Nanobody variants against the transcriptional activator HxlR

The nanobody covers a mostly helical surface of HxlR, a bacterial helix-turn-helix transcriptional activator. Aliphatic side chains, a tyrosine and a histidine lie exposed there among polar groups, including a glutamate on an adjoining loop. All structures and binding effects described here are computed predictions, with no experimental measurement behind them.

Target sequence: MDRTMILDAYDPQCPIRNILARMSDKWSLLVIYTLSQIEKMRFGDLRRAIPDISQKMLTVTLRTLEEDGFVTRTIYPEVPPRVEYALTIRAHSLLPHIQSLIVWAKENMEPIICDRKKAAGGKR

Starting nanobody: EVQLVESGGGVVQPGGSLRLSCAASGFAVSNAIMYWYRQAAGIERELIARISDSGSTTYVDSVKGRFTISRDNSENTMYLQMNSLRAEDTGLYYCAALLFGSGWGHFNIYWGQGTLVTVSS

Numbering is sequential along each chain and follows no antibody scheme. Each design is made from, and compared with, the best one so far, called the template.

1. The first design is H106A/F107H, in CDR3. H106 hydrogen-bonds to target K106, while F107 lies against target Y33, I98 and Q99 and bonds to Q99 through its backbone. The modelled interface deteriorates sharply, and the nanobody can no longer be placed reliably. Losing a hydrogen bond and making the ring smaller and more polar could both contribute, and their effects cannot be separated.

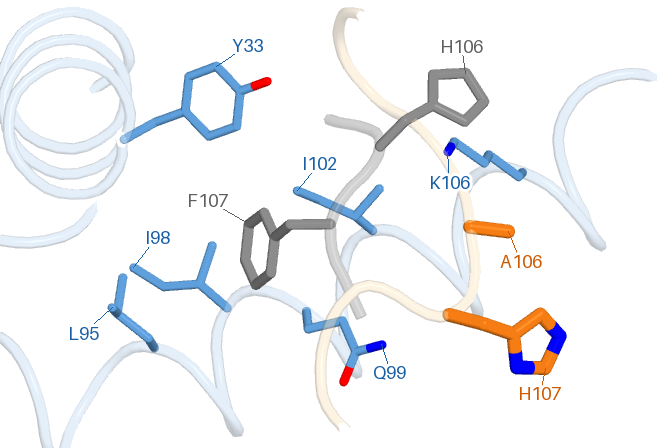
H106A/F107H laid onto the template's pose, with old side chains gray, new ones orange and target residues, including Y33, Q99 and K106, blue. In every panel, a dashed line is a polar contact in that particular model; a bond that most other predictions lack is treated as absent in the text.

2. Y59L replaces a CDR2 tyrosine that only grazes target I89. Computed binding is essentially unchanged, and the template stays. Leucine makes the same glancing contact, which suggests that the ring contributes little to the interface.

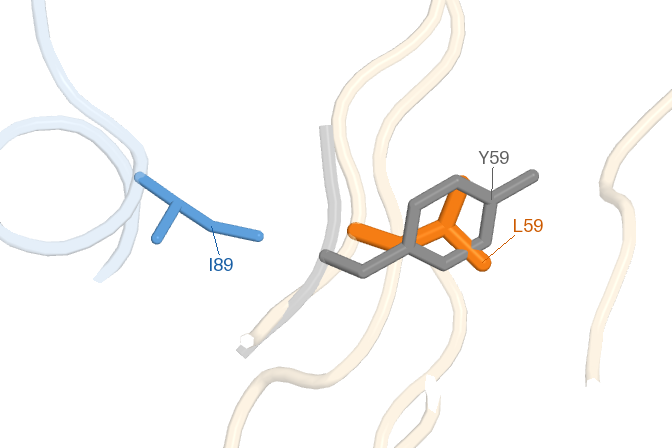
Y59L beside target I89.

3. W104P puts proline in place of a CDR3 tryptophan that rests on target L30, Y33 and I102. This is predicted to weaken binding greatly, and no dependable pose emerges. The likely reason is that proline is too small to cover this hydrophobic patch, and nothing else takes over from the indole.

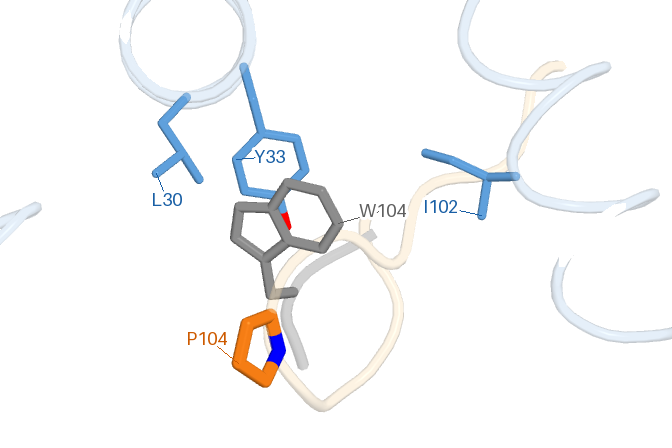
W104P with target L30, Y33 and I102.

4. In CDR1, Y35S shortens a tyrosine that both presses against target H92 and hydrogen-bonds to it. Computed binding goes down steeply, leaving the nanobody's position uncertain. Serine keeps a hydroxyl, but probably holds it too far from the histidine, and it has no ring to offer.

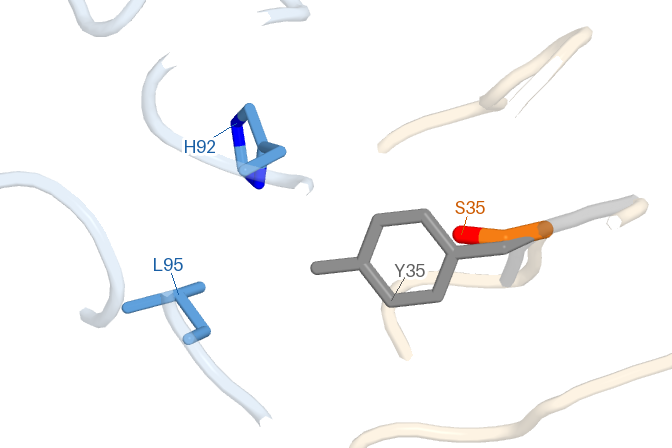
Y35S superimposed on the template's pose, near target H92 and L95.

5. D53R reverses the charge of a CDR2 aspartate lying close to target E39. The modelled interface improves, and this design becomes the template. R53 hydrogen-bonds to the backbone of target Q37. Elsewhere, binder S52 settles against target E39, and binder H106 loses its bond to target K106. Relief of the repulsion between carboxylates is a plausible cause, perhaps helped by the new hydrogen bond.

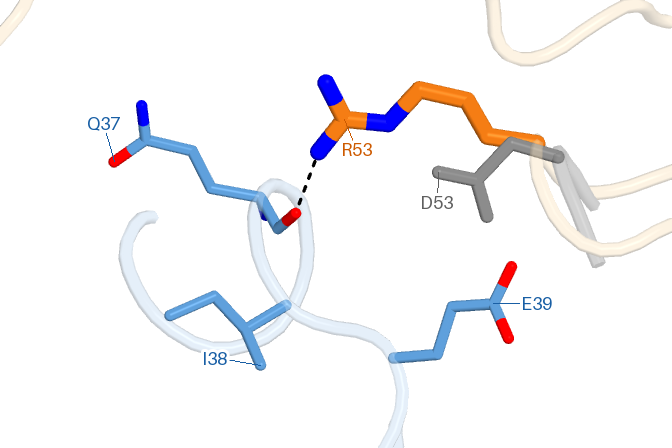
D53R alongside target Q37, I38 and E39.

6. I109P alters a CDR3 isoleucine that sits against target P96 and Q99. The replacement is predicted to diminish binding severely, and the complex has no trustworthy pose. Proline may cover this stretch of helix poorly, and it also removes a backbone NH and restricts the loop's conformation.

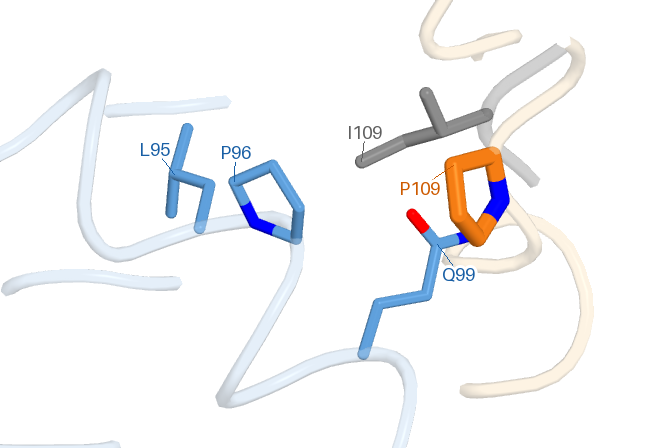
I109P opposite target L95, P96 and Q99.

7. W104I exchanges the tryptophan, which in this template contacts target L30 and Y33, for a branched aliphatic residue. Computed binding goes down. I104 merely brushes Y33, so hydrophobic character alone seems insufficient without the size to reach across the patch.

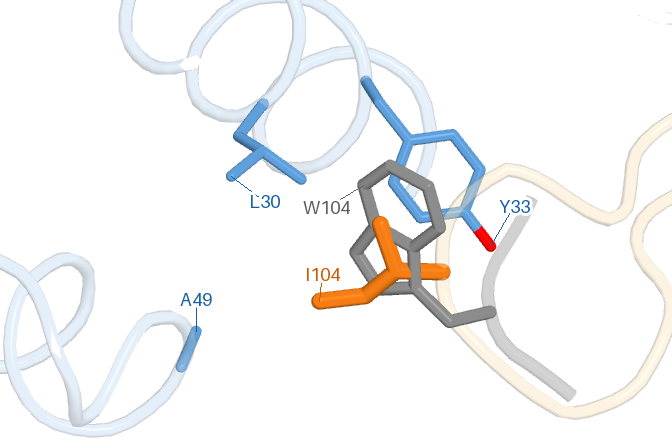
W104I with target L30, Y33 and A49.

8. F107P/I109R combines CDR3 replacements. In the template, F107 touches target Y33, Q99 and I102, and I109 touches target P96 and Q99. The modelled interface deteriorates badly, with no reliable pose from which to read new contacts. Removing the ring, constraining the loop and bringing a charge to a largely nonpolar contact could each be responsible.

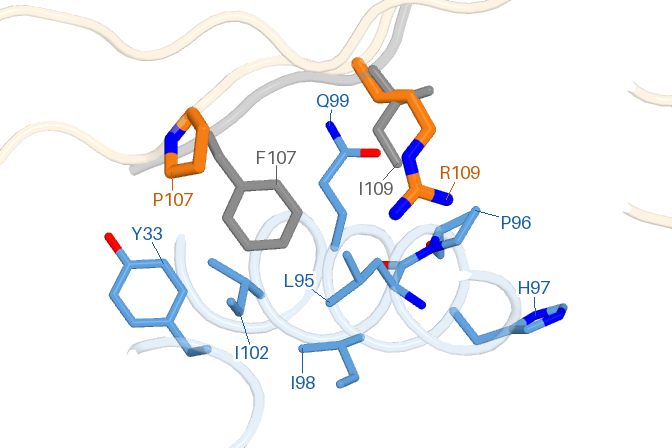
F107P/I109R laid onto the template's pose, with target residues including Y33, P96, Q99 and I102.

9. S52N/F107Y enlarges a CDR2 serine that touches and hydrogen-bonds to target E39, and adds a hydroxyl to the ring lying on target Y33, Q99 and I102. Together they are predicted to weaken binding greatly. No convincing placement results. Either site may be too snug for the extra atoms, but the pairing leaves open which.

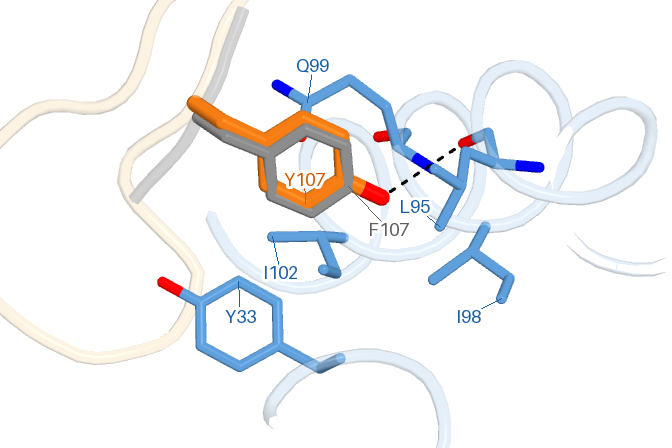
The F107Y replacement near target Y33, Q99 and I102.

10. I109T puts a smaller, polar residue where isoleucine meets target P96 and Q99. Computed binding goes down, so the template still carries only D53R. Threonine keeps the contact with P96 but loses Q99. Both side chains are beta-branched, which points to reduced nonpolar surface as the cost.

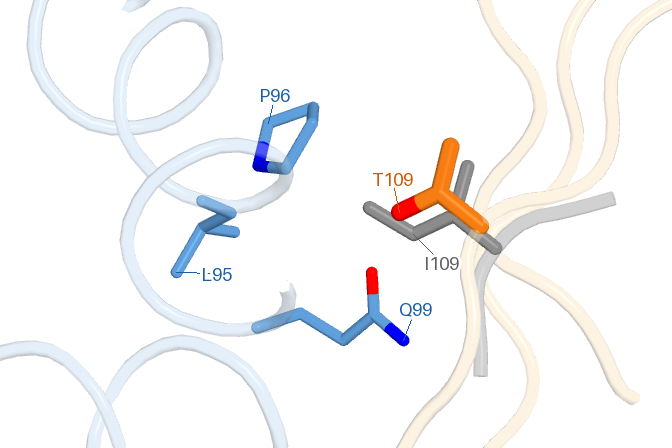
I109T beside target L95, P96 and Q99.

11. T58L replaces a CDR2 threonine that leans on target I89. It is predicted to boost binding substantially and joins D53R in the template. Leucine reaches target T88 as well as I89, while binder R50 gains a salt bridge to target E39 and a hydrogen bond to target H92. The longer nonpolar side chain probably covers I89 better and may help seat the neighbouring residues.

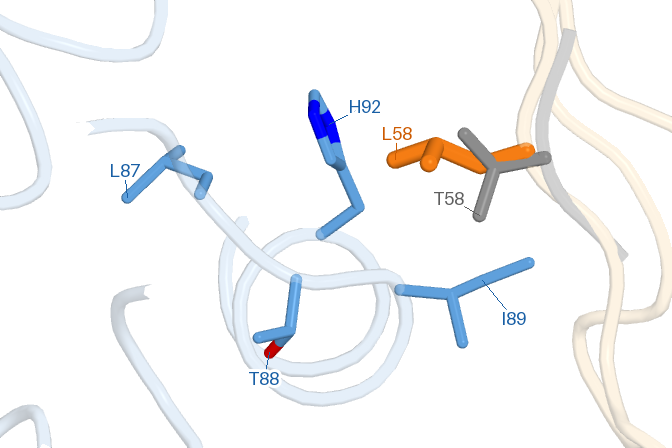
T58L with target L87, T88, I89 and H92.

12. Y35N substitutes a short amide for the tyrosine that lies against and hydrogen-bonds to target H92. The modelled interface deteriorates. N35 makes no persistent target contact, binder I33 comes away from H92, and binder R50 loses its salt bridge to target E39. As with serine, a small polar group apparently cannot span the distance, and the ring may also support the surrounding contacts.

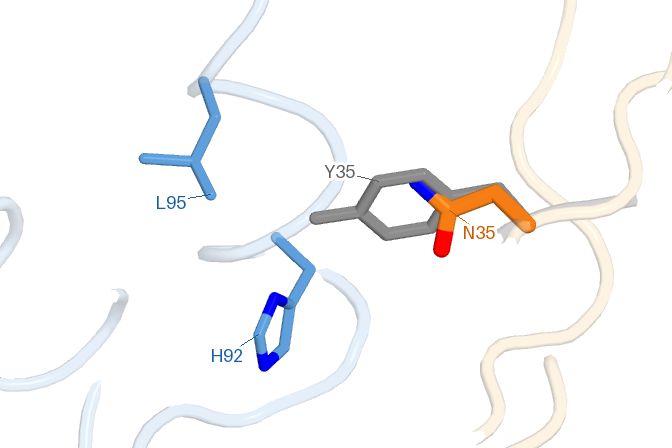
Y35N near target H92 and L95.

13. R53K keeps the positive charge of the arginine that bonds to the backbone of target Q37. Computed binding holds about level, and arginine is retained. Lysine only skims Q37; binder G103 also loses its backbone bond to target Y33, and binder W104 its contact with target I102. Since the Q37 bond appears dispensable, D53R probably owes its benefit mainly to the change in charge near target E39.

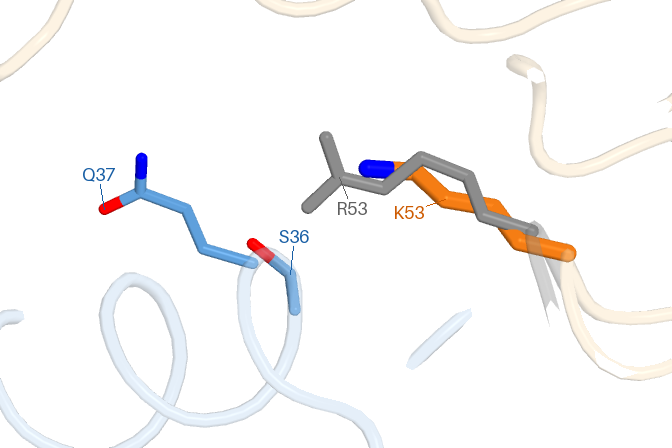
R53K next to target S36 and Q37.

14. S56K/F107R introduces positive charges in CDR2 and CDR3. S56 hydrogen-bonds to target E39, while F107 nestles among target Y33, I98, Q99 and I102, with a backbone bond to Q99. The pair is predicted to diminish binding. K56 ends up near the like charge of target K40, and R107 scarcely reaches target Q99 and V103. Also lost are binder R50's salt bridge, binder L98's contact with target L95 and binder G105's backbone bond to target K106. Repulsion and lost aromatic packing are both plausible causes.

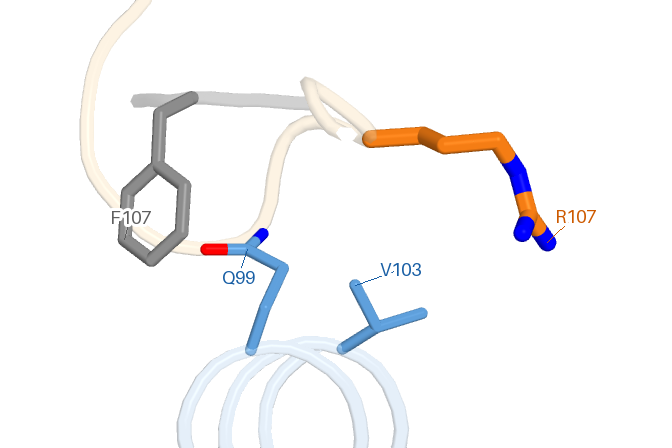
F107R with target Q99 and V103, the template laid onto the new pose.

15. R50L removes the CDR2 arginine that forms a salt bridge with target E39 and both touches and hydrogen-bonds to target H92. Predicted binding is much the same, and the template stands. Leucine lies against target I89 and H92. Either this packing compensates for the polar bonds, or they are worth little once the cost of shedding water is paid.

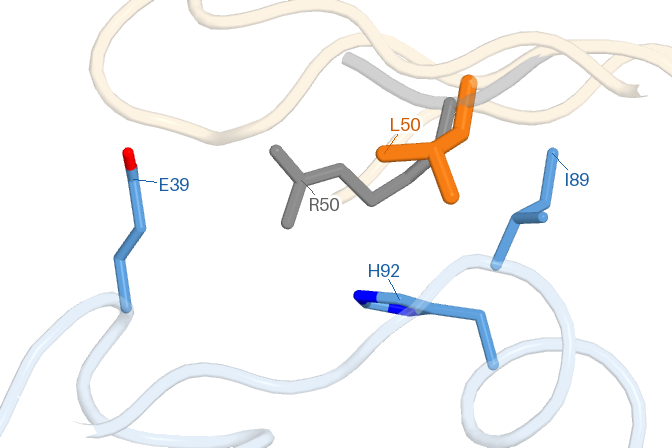
R50L among target E39, I89 and H92.

16. S52Y places a bulky ring where serine hydrogen-bonds to target E39. Computed binding goes down. The tyrosine contacts target E39 and H92, but the serine's bond is gone, as are binder R50's polar links to both. A large side chain seems to crowd the polar groups around the glutamate.

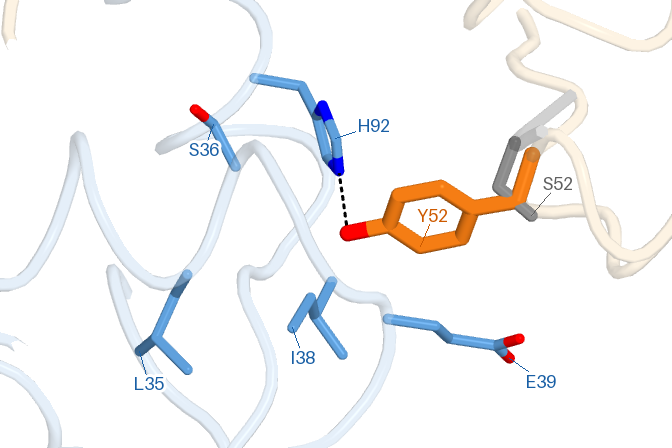
S52Y with nearby target residues, including E39 and H92.

17. W104P/G105F changes adjacent CDR3 residues: the tryptophan covering target L30, Y33 and I102, and a glycine whose backbone bonds to target K106. The combination is predicted to strengthen binding and is kept. P104 only lightly touches Y33 and K106, but F105 now covers L30, Y33 and I102, with backbone bonds to Y33 and K106. Binder L98's contact with target L95 and binder G103's bond to Y33 are lost. W104P alone was very damaging in an earlier template, so phenylalanine appears to take over the tryptophan's role. Whether proline helps by shaping the loop is unresolved.

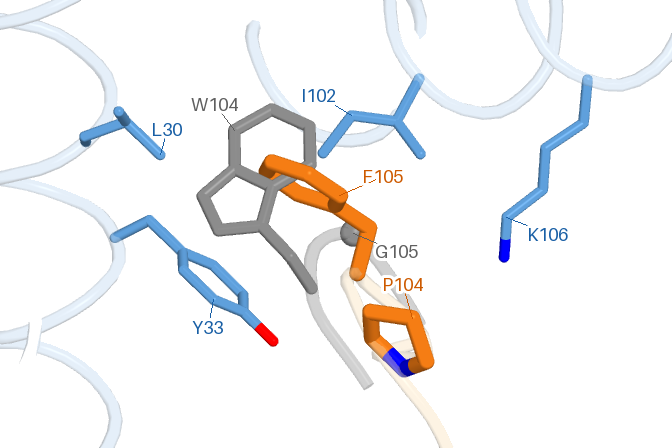
W104P/G105F with target L30, Y33, I102 and K106.

The best design overall is D53R/T58L/W104P/G105F, predicted to bind much more strongly than the starting nanobody, with a confidently modelled interface.

Final nanobody: EVQLVESGGGVVQPGGSLRLSCAASGFAVSNAIMYWYRQAAGIERELIARISRSGSTLYVDSVKGRFTISRDNSENTMYLQMNSLRAEDTGLYYCAALLFGSGPFHFNIYWGQGTLVTVSS

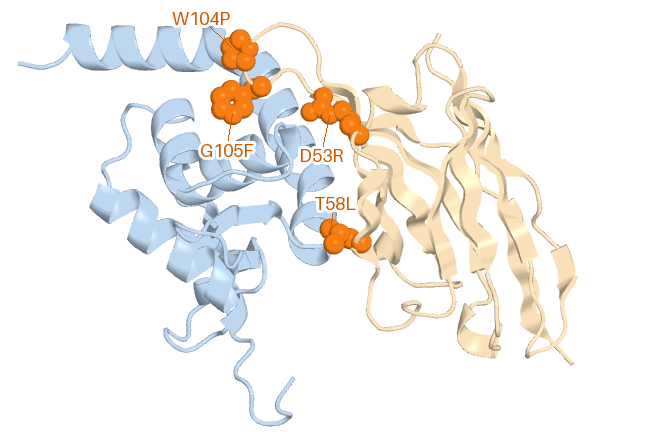
The final complex, with HxlR pale blue, the nanobody pale orange and the D53R/T58L/W104P/G105F side chains as orange spheres.

The predictions favor a binder whose CDR3 lays an aromatic ring over target L30, Y33 and I102, either from W104 or, better, from F105 next to P104. They also favor nonpolar I109 against target P96, over threonine or proline. F107 is worth keeping against target Y33 and Q99, although its replacements were only ever tested alongside others. Target H92 is best served by binder Y35, and target T88 and I89 by leucine at binder position 58. Binder position 50 accepts arginine or leucine, and position 59 tyrosine or leucine.

Around target E39, the predictions favor the binder's small hydrogen-bonding serines, with arginine or lysine at position 53. They argue against an acid at 53, bulk at 52, small polar residues at 35 and possibly a positive charge at 56, and against removing the ring at 104 unless a neighbour supplies another.